# Tuning a minibinder against VapC45

The target was the VapC45 PIN like domain-containing protein, possibly a single domain of it: MRFFFDRNMSALLARMVDVFDRQHSVLSYYDDGRFTPTTPDVEWIKVLAADDPTWVVVSGDGRILKNKTELSALKEAKLTFFCLSNQWMHMNFQKEQAWKFIKVWPDVVENAKGTTPRIYEISGGAGLKIERKHI

The starting design was an 89-residue minibinder: LSVKEAFKRFLKLYNRASKNNPEARKRFKEMVSVLKEVFDDDDFDEDDFDDDDFDFDFDDDDFDLEAFANLDNPKDMAKAFEALYKRLA

Predicted structure:
């Protein structure tokens, strides 16, 4: 599988996961070369929808899910999507976030194996639980 | 023990476990390079992970160096890191 980390994800975190997982690949928004810092979310979602093989998207927050136009574009793209809960943004990157993301990554991969596009939230709580969103 | 120190110990183990595997040696170098950027720390150097004291802290029946050198999936990598982190906590 291949994963795309949007611009709200750390590029260093994406590169770290890409090195640590030899069975899958991770591409940061900032390393793709097709996008700028200001590319609208609807636009890069449509670009990814046209790529083969398909992508699994990981987003640093849930804002796409709260915007009617962006959520519609995501659903039309038929991309599996993970977002981070707000708890992640309060973590120090070096002291907490980096290792916790390595810890949860196998569960992200397992949930991404389905053939049907799904939307998930990755909790930063004690259990690092992944919850499917029915929206 | 800090998260940075846990990653340093992980690299010490991987350095030893990868010595006879050219692909694992290449991956070790990539891990050192990315973690140096993550922690912004010049102490992440390939030569800094040769450790003569390695065996006394990890003489555990559940920790197999040969299995560690074959870590190529996210589940086994996460399990190995968590085991090291918990032992040092």
């Amino acid at each position: 599988m291949r994963f795309f980390f949007d611009r709200n994800m750390s590029a260093l975190l994406a590169r770290m996961v890409d090195v640590f997982d030899r069975q899958h690949s991770v591409l940061s928004y900032y390393d793709d070369g097709r996008f700028t810092p200001t590319t609208p979310d609807v636009e890069w979602i449509k670009v990814l929808a046209a790529d083969d093989p398909t992508w699994v998207v990981v987003s640093g927050d849930g804002r796409i899910l709260k915007n009617k136009t962006e959520l519609s574009a995501l659903k039309e793209a038929k991309l599996t999507f993970f977002c981070l809960s707000n708890q992640w943004m309060h973590m120090n990157f070096q002291k907490e976030q980096a290792w916790k993301f390595i810890k949860v990554w196998p569960d992200v991969v397992e949930n991404a194996k389905g053939t049907t596009p799904r939307i998930y939230e990755i909790s930063g709580g004690a259990g690092l639980k992944i919850e499917r969103k029915h929206i | 023990l800090s998260v940075k120190e846990a990653f340093k110990r992980f690299l010490k183990l991987y350095n030893r476990a990868s010595k006879n595997n050219p692909e694992a040696r290449k991956r070790f170098k990539e891990m050192v390079s990315v973690l140096k950027e993550v922690f912004d720390d010049d102490d992440f150097d390939e030569d800094d992970f040769d450790d003569d004291d390695f065996d006394f802290d990890f003489d555990d029946d559940d920790f197999d160096l040969e299995a560690f050198a074959n870590l190529d999936n996210p589940k086994d990598m996460a399990k190995a890191f968590e085991a090291l982190y918990k032992r040092l906590a």

The binder's second helix lay along target L12, R15, M16, V19 and F20, reaching F93 and Q94 at its end. Its first and fifth helices both met target F20 and W99, with the fifth extending to K103, W105 and P106. All structures and effects on binding described here were computed, not measured.

## Round 1: F7V, V34L, L35W

Binder F7 rested against target F20 and W99, V34 against R15, M16 and V19, and L35 against M16 and F20. Changing all three was strongly disfavored by the calculation. No reliable complex emerged, perhaps because shrinking one side chain while enlarging two others spoiled a close hydrophobic fit.

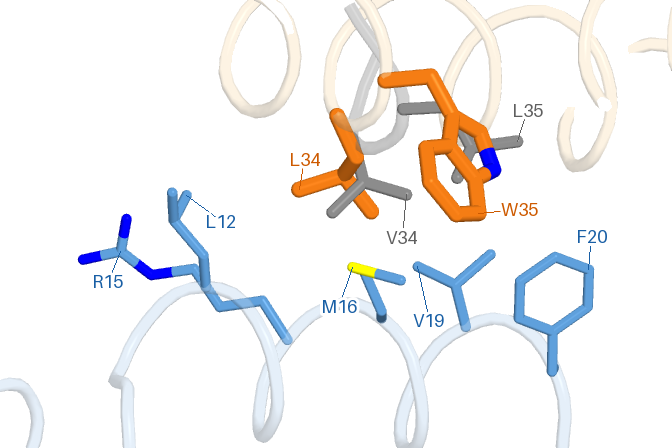
V34L and L35W near target M16, V19 and F20, with old side chains gray, new ones orange and target residues blue. Throughout, dashed lines are the polar contacts of just the one model drawn; some don't hold up in repeat predictions, and the text doesn't count them.

## Round 2: F7V, Y85F

F7V was next paired with removal of the hydroxyl from binder Y85. Both original rings touched target W99. The variant was predicted to bind more weakly, and its placement was uncertain. Valine probably could not span target F20 and W99 as phenylalanine had, though Y85F may have contributed.

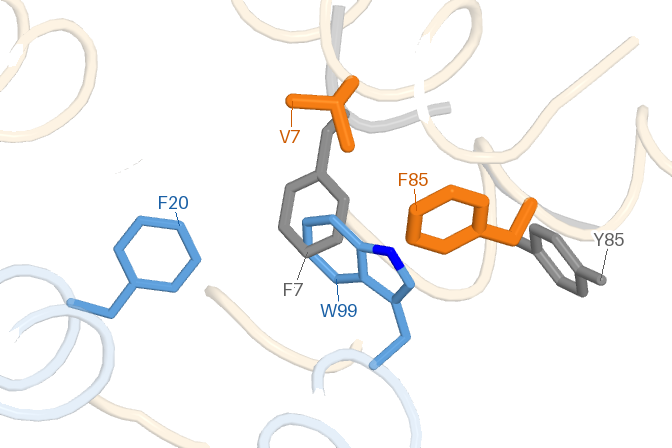
F7V and Y85F beside target F20 and W99.

## Round 3: F7E, N73G

Glutamate replaced binder F7, and glycine replaced N73, a loop residue touching target Q23. The result was a large predicted loss, without a dependable binding geometry. Burying a charge between target F20 and W99 would plausibly be costly.

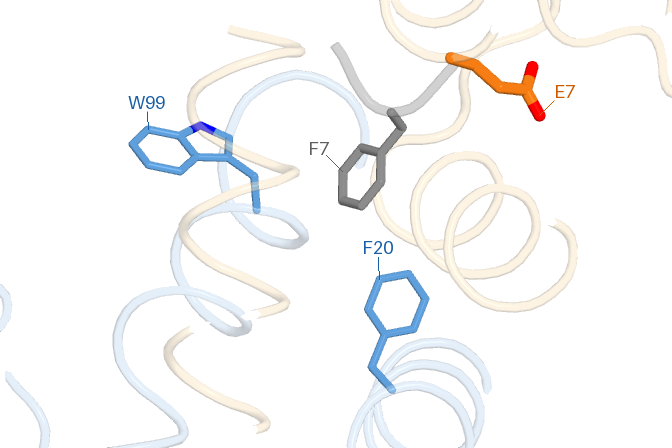
F7E overlaid on the earlier pose, with target F20 and W99.

## Round 4: R27Q, F56L, E82M

Binder R27 hydrogen-bonded to the backbone of target V19 and F20, but sat near the target's positively charged R22. Binder E82 formed a salt bridge with target K103, while F56 had no lasting contact.

The combination was favored by the calculation and became the best design so far. Q27 kept the bond to V19 and added one to R22, and M82 lay against target W99 and K103. Binder A78 gained target I102, although N73 and P74 lost contacts. Relief of charge repulsion and added hydrophobic packing are both plausible causes, but their effects were not separated.

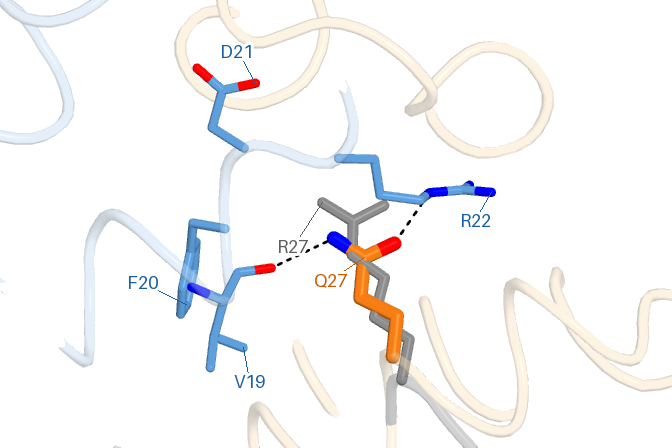
R27Q beside target V19, F20, D21 and R22.

## Round 5: E37D, Y85L

In the updated design, binder E37 touched target L12 and paired with R15, while Y85 met W99. Shortening both brought a predicted loss. D37 lost the salt bridge and only grazed L12, suggesting insufficient reach. L85 still met W99, but binder F7 no longer did.

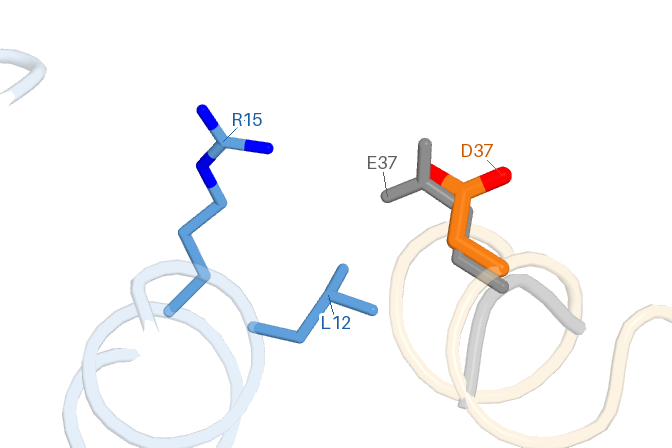
E37D with target L12 and R15.

## Round 6: L1N, N70G, Y85L

Y85L, beside target W99, returned with changes at binder L1 and N70, neither in steady contact. Predicted binding was essentially unchanged, so none was kept. The binder shifted: L85 left W99, N1 brushed target Q94, and binder D76, A80 and L84 engaged target K103 or I102. These contacts may have offset others lost by binder P74 and A78.

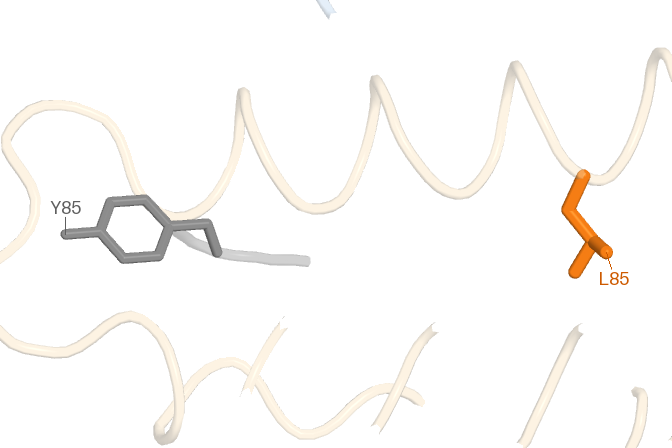
Y85L with the old binder overlaid on the new pose and no target residue near enough to draw.

## Round 7: M31I, F39K, P74F

Binder M31 covered target V19 and F20, F39 touched Q94, and P74 touched D21. Their replacement was expected to reduce affinity sharply. With no trustworthy complex, the cause remained open: branching at 31, a new charge at 39 and a bulky ring at 74 could each have interfered.

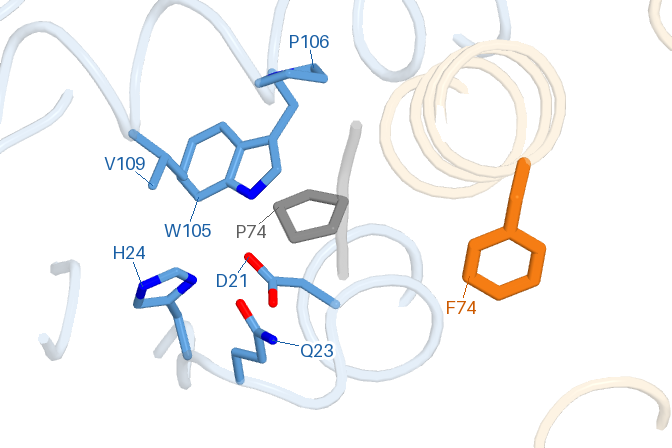
P74F overlaid on the earlier pose, near target D21, H24, W105 and P106.

## Round 8: F7L, K75R, A78S

Binder F7 nestled among target M16, F20, W99 and I102. K75 and A78 both met target P106, with A78 also reaching I102. The calculation disfavored these changes. L7 only skimmed W99 and I102, R75 moved to target R22, and S78 made glancing contacts. Leucine probably underfilled the site, and serine may have suited its nonpolar neighbors poorly.

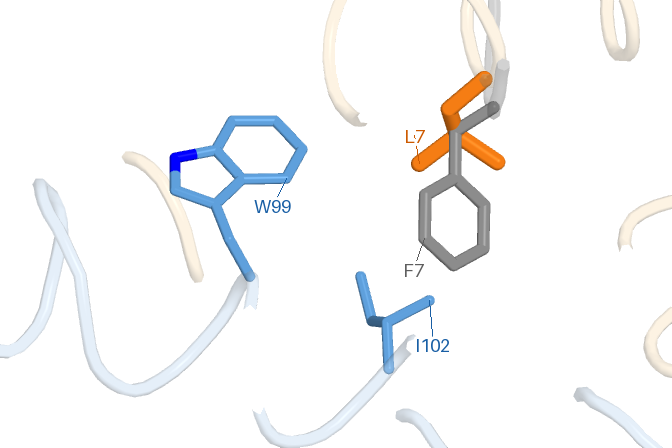
F7L near target W99 and I102, with the old binder overlaid on the new pose.

## Round 9: E30S, F81Y, Y85W

Binder E30 leaned on target V19, while F81 and Y85 shared W99. Weaker binding was predicted for the variant. S30 and Y81 kept their partners, but W85 made no steady contact, possibly because the larger ring did not fit beside W99.

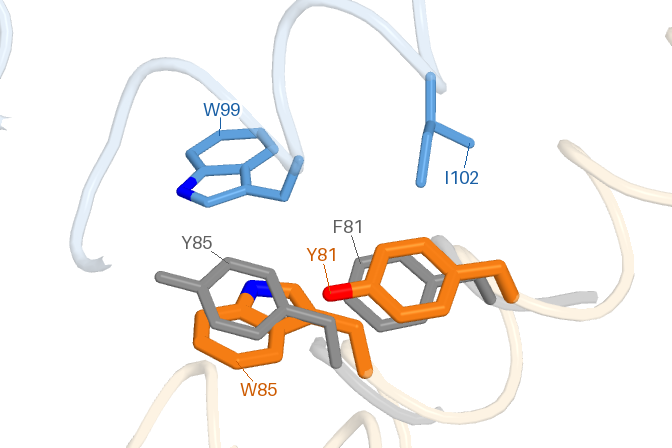
F81Y and Y85W with target W99 and I102.

## Round 10: Q27V, M77I

Binder Q27 hydrogen-bonded to target R22 and the V19 backbone, and M77 lightly touched F20. Branched hydrophobic replacements gave a large predicted loss. I77 packed against F20 and V27 against R22, but both hydrogen bonds vanished. Valine's inability to form them is a likely explanation, although M77I was not tested alone.

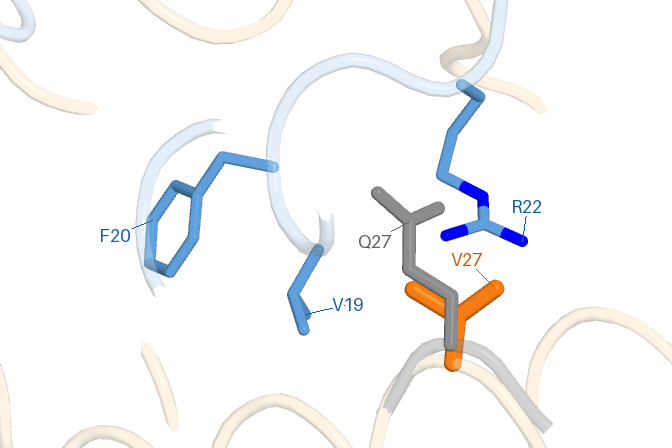
Q27V beside target V19, F20 and R22.

## Round 11: F10W, A24S

Binder F10 contacted target F20, and A24 grazed R22. This pair of changes was predicted to bind much more weakly. Both contacts persisted, yet binder F7 lost target W99. Tryptophan may have crowded F7, but the contacts hardly explain so large an effect.

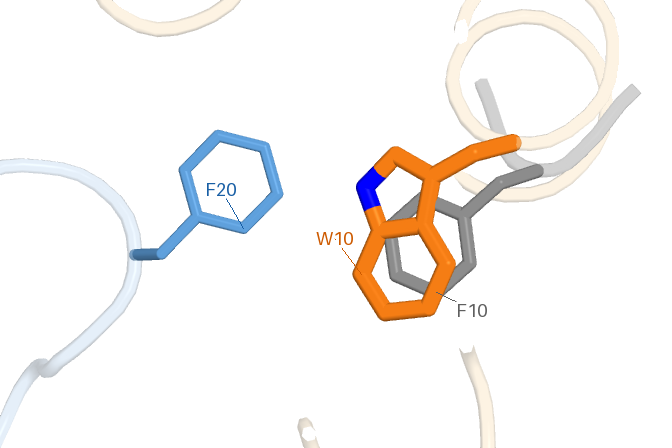
F10W beside target F20.

## Round 12: F39W, M77Y, M82R

Larger residues replaced binder F39 at target Q94, M77 near F20, and M82 at W99 and K103. The calculation strongly disfavored them and yielded no convincing complex. Crowding by the rings, or repulsion between binder R82 and target K103, could have been responsible.

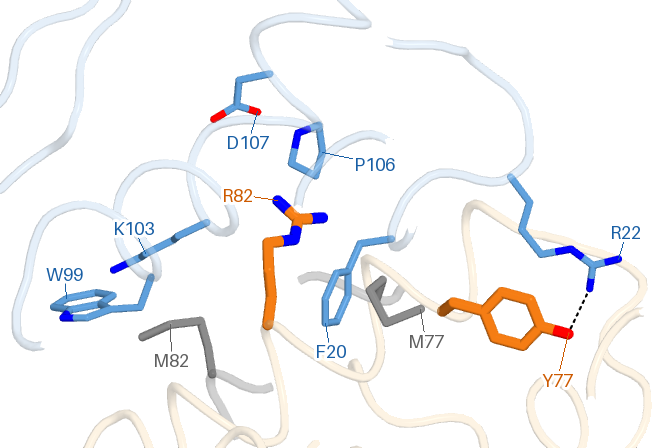
M77Y and M82R near target F20, R22, W99 and K103.

## Round 13: F10M, M77F, A78G

Binder F10 and, more lightly, M77 touched target F20, while A78 met I102 and P106. The changes were expected to reduce affinity. M10 and F77 both contacted F20, but G78 lost its partners. Removing alanine's methyl group may have cost both packing and helix stability.

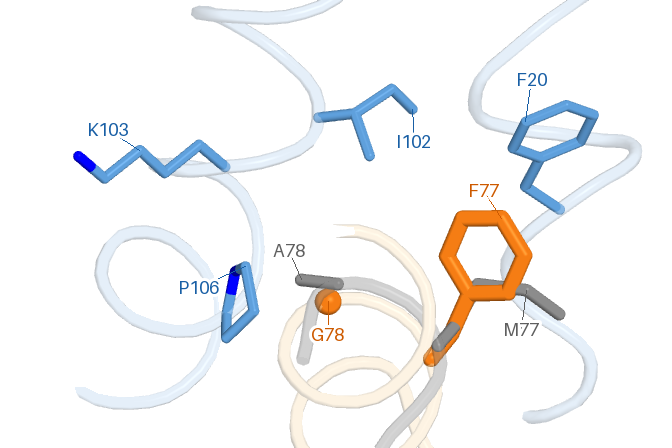
A78G and M77F with target F20, I102, K103 and P106.

## Round 14: D42E, D57G, N73T

Of these binder loop residues, only N73 made even a light contact, with target Q23. The variant was predicted to bind more tightly, and all three changes were carried forward. T73 settled against Q23, and neighboring P74 gained target H24, W105 and P106. Threonine may have positioned the start of the fifth helix better, though the other changes could have acted indirectly.

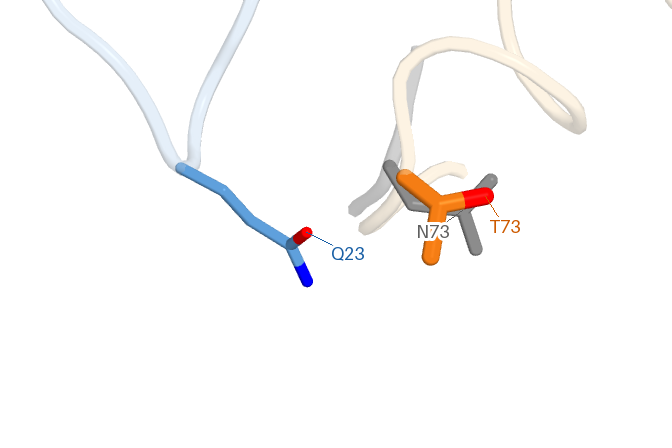
N73T beside target Q23.

## Round 15: F7L, L71F, F81L

Binder F7 touched target M16, F20 and W99, F81 also met W99, and L71 brushed R22. A steep predicted loss followed their replacement, and the binder could not be placed reliably. Removing two aromatic rings around W99 probably undermined the hydrophobic center, with L71F's role unknown.

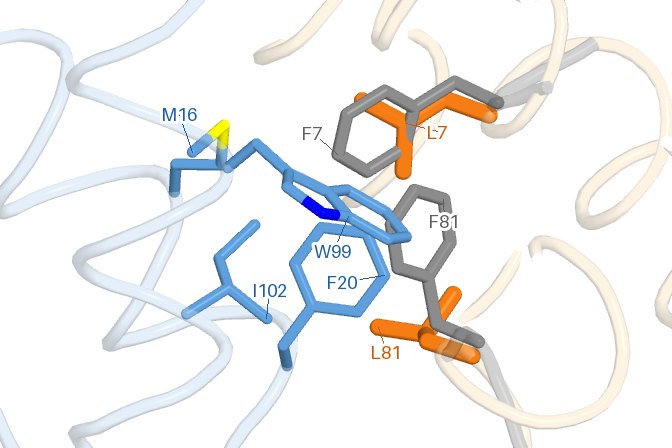
F7L and F81L with target M16, F20, W99 and I102.

## Round 16: L1N, S18T

Neither binder L1, at the chain's start, nor S18, in the first helix, had a steady target partner. Changing them produced a predicted gain and a new best design so far. N1 lightly touched target K95, while binder P74 lost target D21. These small differences do not explain the gain.

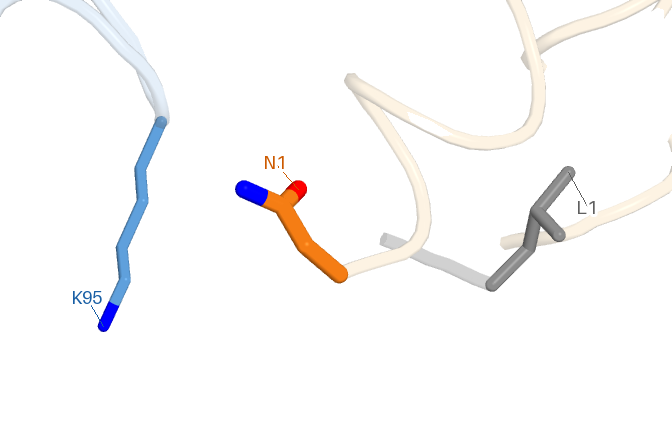
L1N near target K95, with the old binder overlaid on the new pose.

## What this target wants from a binder

The best design overall came from round 16 and carried L1N, S18T, R27Q, D42E, F56L, D57G, N73T and E82M. It had a confidently modelled interface and was strongly favored over the start by the calculation.

Final sequence: NSVKEAFKRFLKLYNRATKNNPEARKQFKEMVSVLKEVFDDEDFDEDDFDDDDFDLGFDDDDFDLEAFANLDTPKDMAKAFMALYKRLA

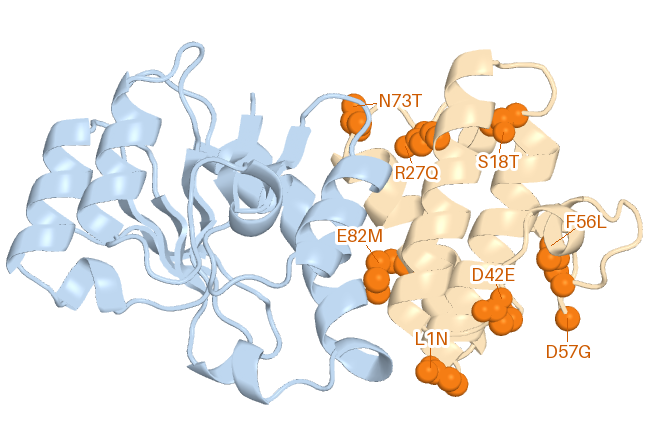
The final complex, with the target pale blue, the binder pale orange and side chains that differ from the start as orange spheres.

The predictions favored a close hydrophobic fit around target F20 and W99. Binder F7 bridged the two, and every variant replacing it fared worse, though always alongside other changes. Binder F10, M31, L35 and M77 surrounded F20, while V3, F81, M82 and Y85 met W99. Binder V34 and V38 extended the packing toward target M16 and F93, and the small A78 fitted against P106.

At the edges, the favored designs had a neutral hydrogen-bonding glutamine at binder position 27 near target V19 and R22, a glutamate at 37 long enough to reach R15, and threonine and proline at 73 and 74 against Q23, H24, W105 and P106.

Because changes came in groups, these preferences remain inferences. The predictions argue against shrinking or charging binder F7, removing the hydrogen bonds at 27 or the methyl group at 78, adding positive charge beside target R22 or K103, and forcing tryptophan into positions that are already packed.